# Editing a minibinder against Mini-ribonuclease 3

Mini-ribonuclease 3 is a compact RNA-cutting enzyme of the RNase III family, and our target comes from Paenibacillus. The site is a mostly helical surface where hydrophobic side chains lie beside acidic and basic ones.

Target sequence: MQGQDGWFPYPSSRPLRLIPPIVLAYIGDAIYEMAVRQYLISKPGLRPNHLHRAATSLVSARAQSAILSFLESRLTEEERDVVRQGRNAKSGSVPKNADVLEYRHATAFECLVGYLYYANQHDRLRELIGQGIEYKENHVES

The starting binder, 72 residues long: DDDYDRLRIYLLKRHVRRLIEAARIGEASRRSLRRIARFAQEERDRYDDPESPEYRALEALIAELLRAIRRQ

Predicted starting complex, target first:
């Protein structure tokens, strides 16, 4: 049983390969936000306005897009395929502007997060999220 | 049905609300809000029936964006 249970006893009703990318992004959105909030709570200074501002900065589509771009060279071929599926859900056309592109990249990042969760690759998931948060925290001036 | 449009719109709504909050704290521009509002209008216009849940959800989201732009 170890390694097959997510955090809760609710396995997916479909095999991983049959879970639509948008559904993976749906849960990945929640997982990433929880990870950000847990990260922020681990730091001193639990003032509500600071938590809100820091979380807003880290969960934004811009932040998620930047994290995905940073992680891209570290992804396996399997993970890159998942990102492509998440980026291309419903559209093959090039986005018209950078803000729409950031939104699509954020969805792709969330798809990867959801994929790793249901694949029971929890160490990998923690590694990638941790690297992404660290990147954003160390590159505030860019 | 297997049409995941409502889920896609839900995720767009989550990201739009994050953008609005980023703008409120000075981490996103009015221009970004306007660009995403135009995108949401384009997405809404893909639906023919103004009474459909998808059209209504995108209308509400556009209204949120326009209010945020006015507050800037």
């Amino acid at each position: 049983m170890q390694g097959q249970d997510g955090w809760f006893p609710y396995p997916s009703s479909r095999p991983l390969r049959l879970i639509p990318p948008i559904v993976l992004a749906y849960i990945g959105d929640a997982i990433y936000e929880m990870a950000v909030r847990q990260y922020l709570i681990s730091k001193p200074g639990l003032r509500p306005n600071h938590l809100h501002r820091a979380a807003t900065s880290l969960v934004s589509a811009r932040a998620q897009s930047a994290i995905l771009s940073f992680l891209e060279s570290r992804l396996t071929e399997e993970e890159r395929d998942v990102v492509r599926q998440g980026r291309n859900a419903k559209s093959g056309s090039v986005p018209k502007n950078a803000d729409v592109l950031e939104y699509r990249h954020a969805t792709a990042f969330e798809c990867l997060v959801g994929y790793l969760y249901y694949a029971n690759q929890h160490d990998r998931l923690r590694e990638l999220i941790g690297q992404g948060i660290e990147y954003k925290e160390n590159h505030v001036e860019s | 049905d297997d049409d995941y449009d409502r889920l896609r719109i839900y995720l767009l709504k989550r990201h739009v609300r994050r953008l609005i909050e980023a703008a409120r704290i000075g981490e996103a521009s009015r221009r970004s809000l306007r660009r995403i509002a135009r995108f949401a209008q384009e997405e809404r216009d893909r639906y023919d029936d103004p009474e459909s849940p998808e059209y209504r959800a995108l209308e509400a989201l556009i209204a949120e964006l326009l209010r945020a732009i006015r507050r800037q």

Every structure and binding effect here is computed, not measured. Each design is made from the best one so far, called the reference, and compared with it.

## R8Q and S32K

Binder R8, in helix 1, lies against target I22 and K90, while S32, in helix 2, hydrogen-bonds to target D99. Our calculations indicate that R8Q with S32K strongly disfavors complex formation.

Q8 keeps I22, leaves K90 and gains a backbone hydrogen bond with target Y103. K32 forms salt bridges with target D99 and E102 but sits near the positive R62. That repulsion may hurt, as may the contacts lost by binder Y4 and I36, but the edits cannot be judged separately.

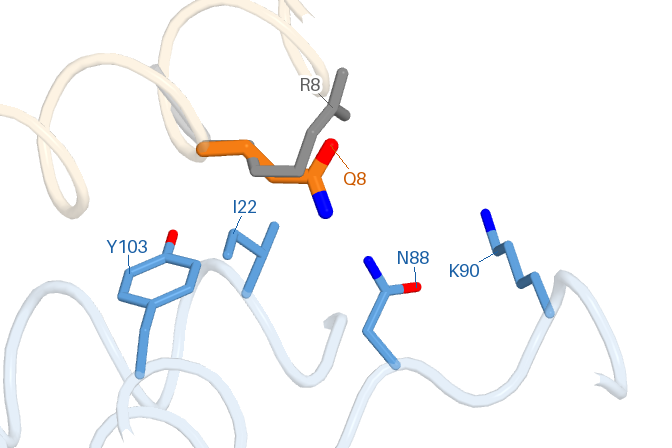
R8Q, with the old side chain gray, the new one orange and target I22, N88, K90 and Y103 blue. Throughout, dashed lines are the polar contacts of just the one model drawn; the discussion ignores those that don't recur across predictions.

## D2K and L7G

Binder D2, in the opening loop, only grazes target R14. L7, in helix 1, rests against target I22, V23 and Y26. With D2K and L7G installed, the binder is predicted to be far inferior.

K2 finds no lasting partner, G7 just brushes I22, and binder Y4 and R8 lose contacts too. Glycine removes a hydrophobic side chain and tends to destabilize helices, making it the likelier culprit.

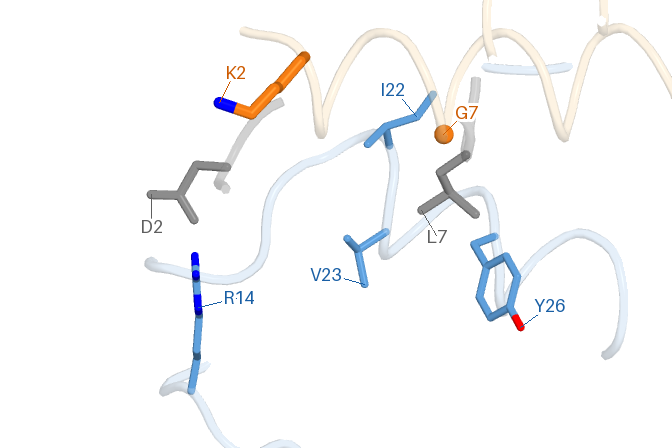
L7G and D2K, with target R14, I22, V23 and Y26.

## S32N and E42Y

Binder S32 hydrogen-bonds to target D99, whereas E42, further along helix 2, has no regular partner on the target. Our model estimates that S32N with E42Y greatly diminishes binding.

The variant cannot be placed reliably on the target, so there are no trustworthy contacts to explain why.

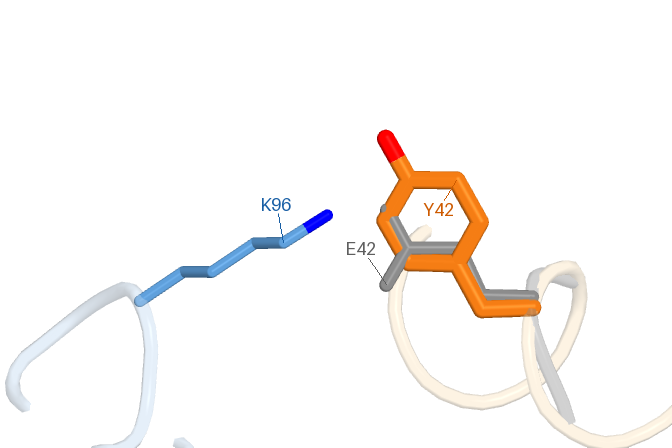
E42Y near target K96, with the variant overlaid on the earlier design's pose.

## E21Q

Binder E21, in helix 1, leans against target H52 and hydrogen-bonds to it. Benchmarked against the reference, E21Q ranks about equally for predicted binding and is not kept.

Glutamine preserves both interactions, suggesting that reach and hydrogen bonding matter more here than charge.

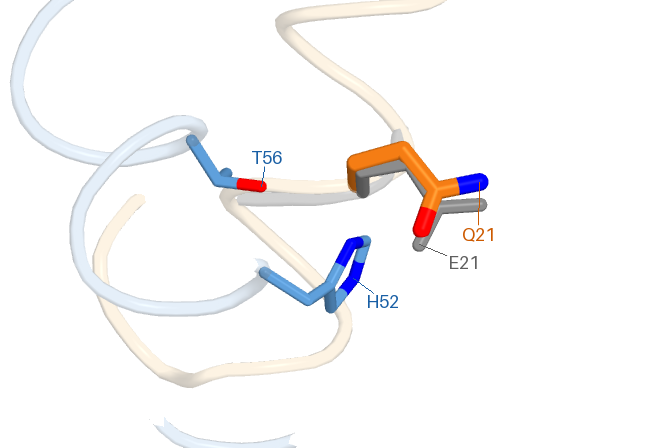
E21Q, with target H52 and T56.

## H15V and S32D

Binder H15, in helix 1, touches target Y103 and hydrogen-bonds to E110. Binder S32 bonds to target D99. Our calculations indicate that H15V with S32D heavily disfavors the complex.

V15 still touches Y103 but cannot bond to E110. D32 trades its D99 bond for a salt bridge with target R62, and binder R35 and I36 lose contacts nearby. Either lost hydrogen bond could contribute.

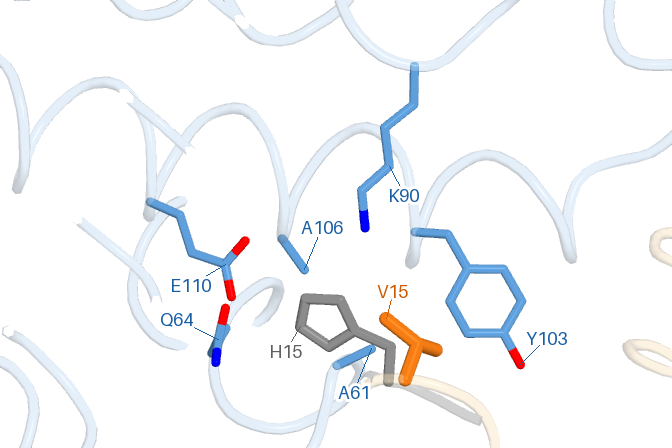
H15V, with target residues including Y103, A106 and E110.

## R14H

Binder R14, in helix 1, forms salt bridges with target D29 and E33. With R14H installed, we predict an inferior binder.

H14 manages only a hydrogen bond to D29. Shorter and mostly uncharged, histidine is probably a poor substitute for arginine against this acidic patch.

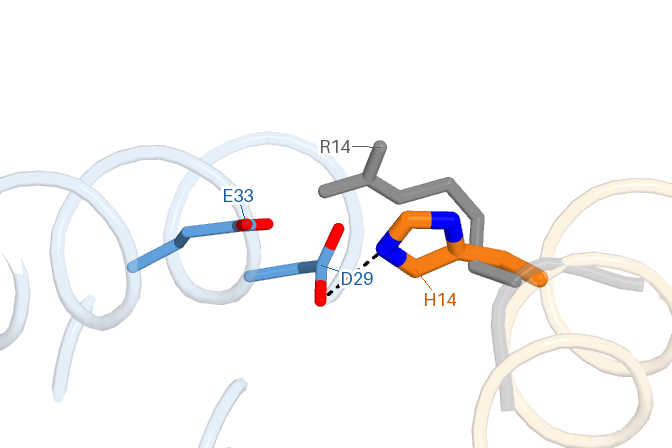
R14H, with target D29 and E33.

## L7I

Binder L7 sits against target I22, V23 and Y26. Our model estimates that L7I leaves binding essentially unchanged, so leucine stays.

I7 gives up V23 but holds I22 and Y26. A hydrophobic side chain of this size seems sufficient, even with different branching.

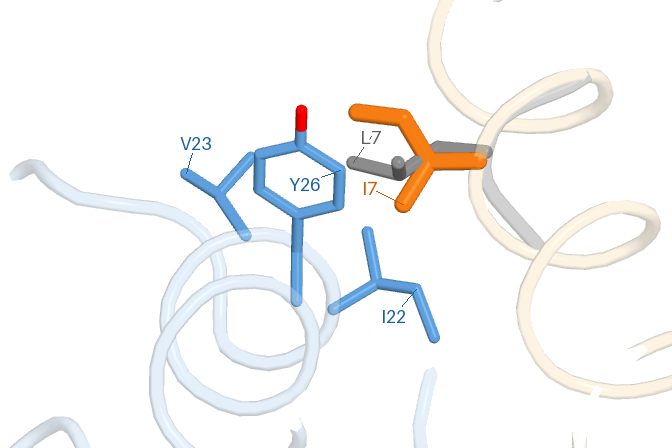
L7I, with target I22, V23 and Y26.

## D2N and L11Y

Binder D2 has a glancing contact with target R14, while L11, in helix 1, nestles among target I22, A25, Y26 and D29. Against the reference, D2N with L11Y ranks far lower for predicted binding.

No dependable binding arrangement emerges. A rigid tyrosine ring may be too bulky for this enclosed spot, but D2N is not ruled out.

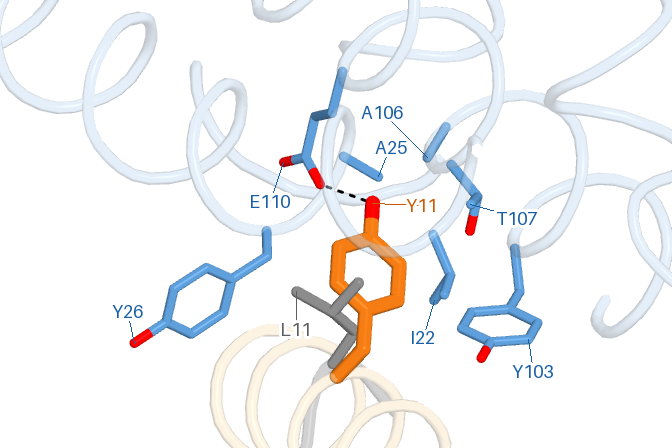
L11Y, with target residues including I22, A25, Y26 and Y103.

## R8E

Binder R8 contacts target I22 and the positively charged K90. Our calculations indicate that R8E favors complex formation, and this design becomes the reference.

E8 keeps I22, with no new salt bridge evident. The likely benefit is electrostatic, since a negative charge replaces a positive one near K90.

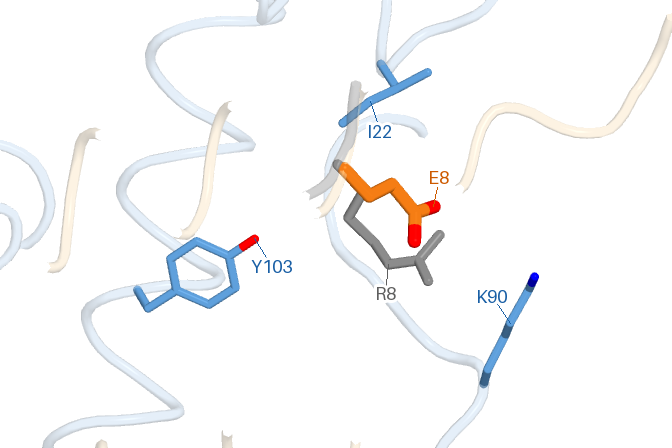
R8E, with target I22, K90 and Y103.

## L11M and I36M

Binder L11 touches target I22, A25, Y26 and D29, and I36, in helix 2, touches target D99 and V100. With L11M and I36M installed, the binder is expected to be superior. Both edits join R8E in the new reference.

M11 keeps all of leucine's partners, while M36 retains only D99. Flexible methionine may fit more comfortably, but the contacts do not explain the gain, and neither edit can claim it alone.

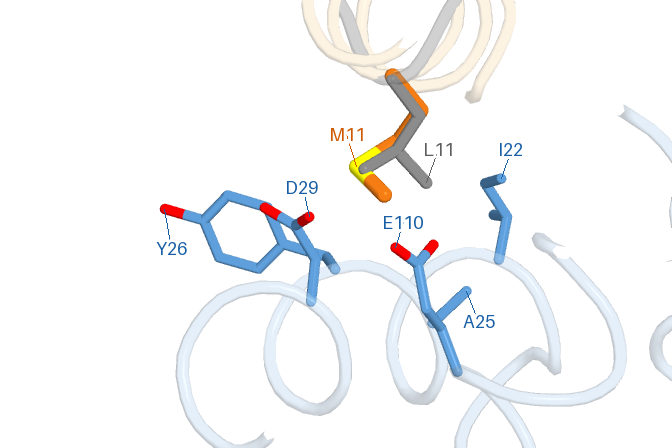
L11M, with target I22, A25, Y26, D29 and E110.

## R35N

Binder R35, in helix 2, lies along target N97 and D99, forming a salt bridge with the latter. Our model estimates that R35N makes little difference to binding, and it is not adopted.

N35 touches the same residues and hydrogen-bonds to D99, while binder M36 picks up target Y103. A neutral polar partner for D99 appears adequate here.

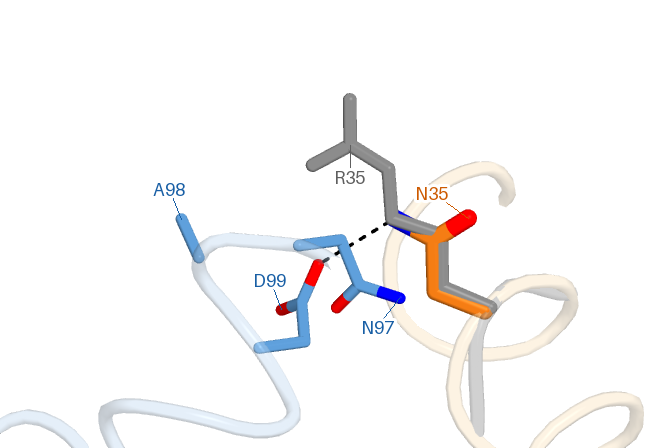
R35N, with target N97, A98 and D99.

## E8L

In the current reference, binder E8 touches both I22 and K90 on the target. Set against it, E8L ranks lower for predicted binding.

L8 keeps both neighbors, while binder Y4 loses target P20 and V23 and bonds to the backbone of A89. Contact with K90 seems insufficient by itself, which fits a preference for negative charge at position 8.

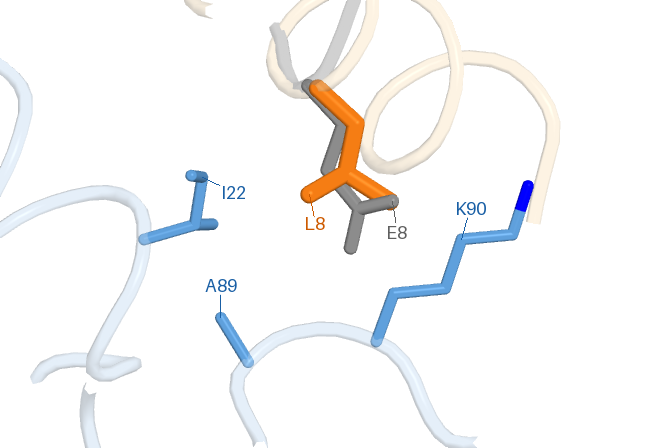
E8L, with target I22, A89 and K90.

## E27M

Binder E27, in the loop after helix 1, hydrogen-bonds to target S57. Our calculations indicate that E27M is roughly neutral toward complex formation, so the reference stands.

M27 settles against target R53 and S57, and binder M11 loses target A25. The new packing may offset the missing hydrogen bond.

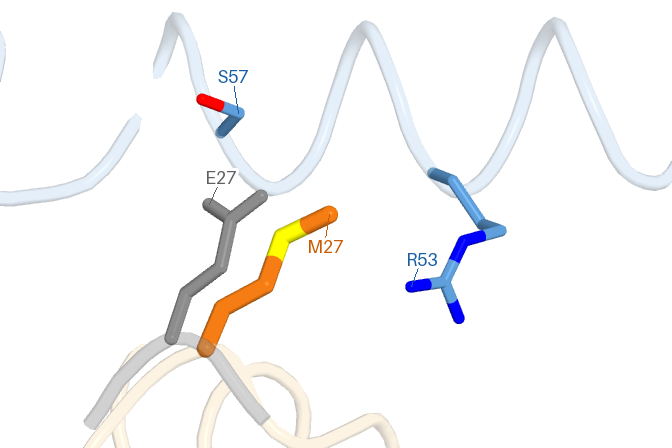
E27M, with target R53 and S57.

## R38E

Binder R38, in helix 2, makes no persistent contact with the target. With R38E installed, we expect an equivalent binder, and the edit is not retained.

E38 also stays clear of the target, which probably explains why reversing the charge matters so little.

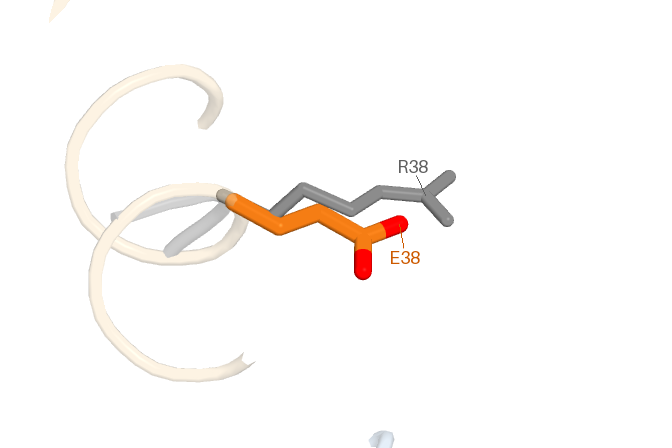
R38E, with no target residue close enough to draw.

## F39W and E42T

Binder F39, in helix 2, rests on target V100 and Y103, while E42 stays off the interface. Our model estimates that F39W with E42T diminishes binding.

W39 keeps V100 but loses Y103, and T42 engages nothing on the target. The larger ring may fit less well, though threonine's low helix propensity could also contribute.

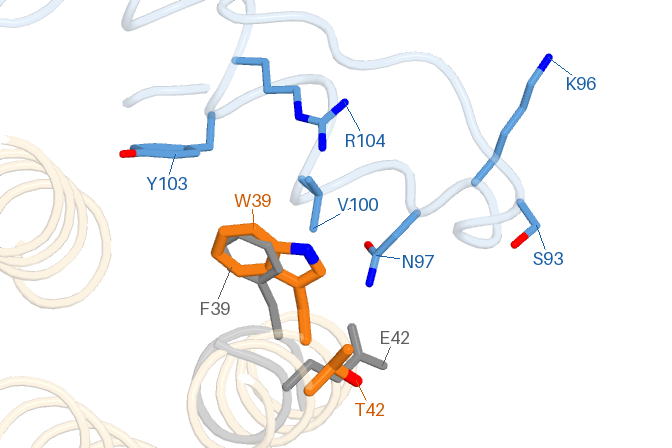
F39W and E42T, with target residues including K96, V100 and Y103.

## D2K and R14E

Binder D2 has no stable target contact in this reference, while binder R14 pairs with target D29 and E33. Benchmarked against the reference, D2K with R14E ranks lower for predicted binding.

Neither new side chain holds on to the target, and binder Y4 loses target I22 and V23, although binder E8 gains a salt bridge with target K90. As with R14H, the likely cost is losing a positive charge beside the acidic patch.

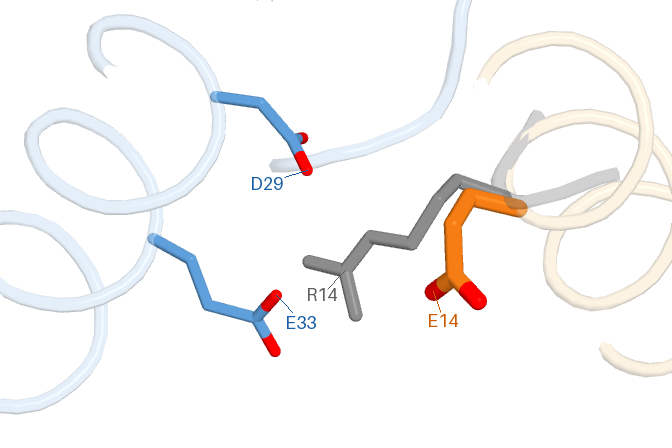
R14E, with target D29 and E33.

## E8Q and E21T

Binder E8 touches target I22 and K90. Binder E21 hydrogen-bonds to target H52 and lies against H52 and T56. Our calculations indicate that E8Q with E21T disfavors complex formation.

Q8 loses its charge and its K90 contact. T21 keeps both neighbors but drops the hydrogen bond that E21Q preserves. Either loss is a plausible cause.

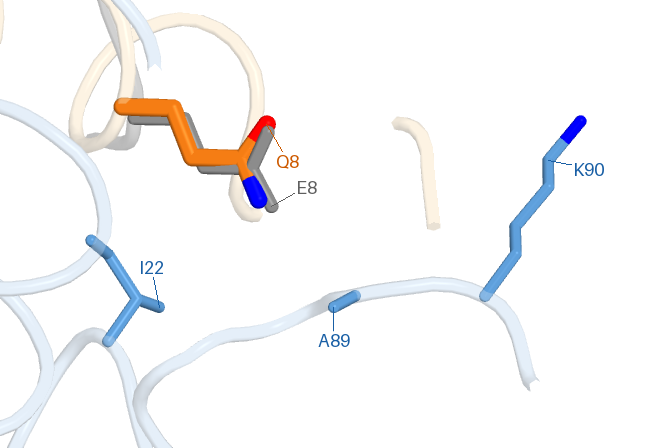
E8Q, with target I22, A89 and K90.

## E64A

Binder E64 sits in helix 3, without any sustained target contact. With E64A installed, the binder is predicted to be about equivalent, and the reference is unchanged.

A64 does not reach the target either, and alanine suits a helix, so there is probably little to gain or lose.

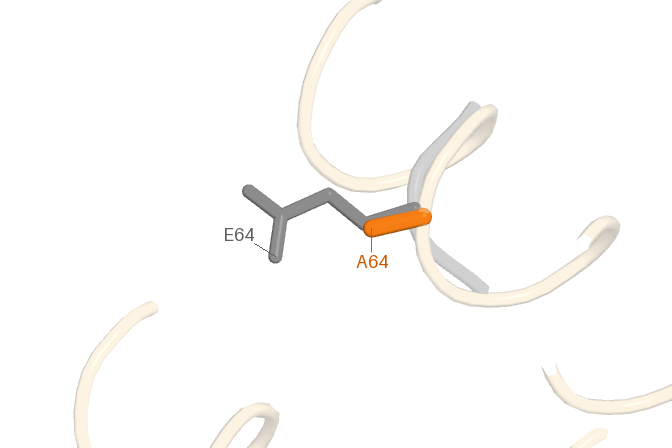
E64A, with no target residue near enough to show.

## The final design

The best design carries R8E, L11M and I36M. It ranks far above the start for predicted binding, with a confidently modelled interface.

Its sequence: DDDYDRLEIYMLKRHVRRLIEAARIGEASRRSLRRMARFAQEERDRYDDPESPEYRALEALIAELLRAIRRQ

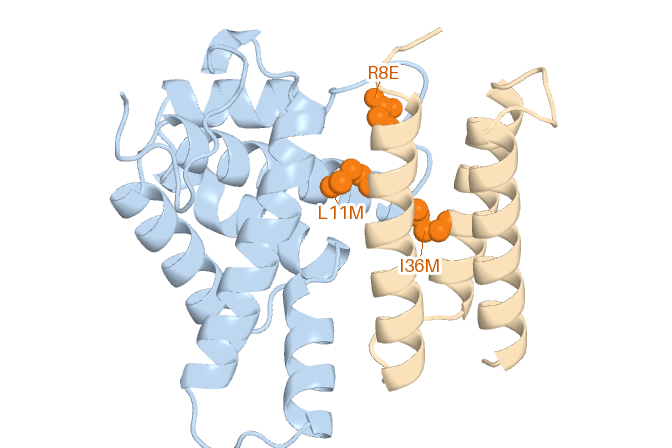
The final complex, with the target pale blue, the binder pale orange and the side chains that differ from the start as orange spheres.

## What this target wants

The predictions favor a first helix that matches both the hydrophobic and the charged parts of the site. Binder Y4, L7, Y10 and M11 cover the patch around target I22, V23 and Y26. Leucine or isoleucine serves at position 7, and methionine at 11 is favored together with methionine at 36. Designs with glycine at 7 or tyrosine at 11 fare much worse, though each carries a second edit.

The clearest preferences, backed by single edits, are for glutamate at binder position 8, near target K90, and arginine at 14, facing target D29 and E33. Avoid arginine or leucine at 8 and losing the positive charge at 14. Binder R18 and H15 add polar links to the acidic patch, including target E110, though R18 is untested and H15 is changed only in a pair. At position 21, glutamate or glutamine supplies the hydrogen bond to target H52.

In helix 2, the predictions favor keeping S32 beside target D99 and F39 against target V100 and Y103, with the caveat that all their replacements come with another edit. Position 35 accepts arginine or asparagine, loop position 27 accepts glutamate or methionine, and positions 38 and 64, off the interface, tolerate the edits tried.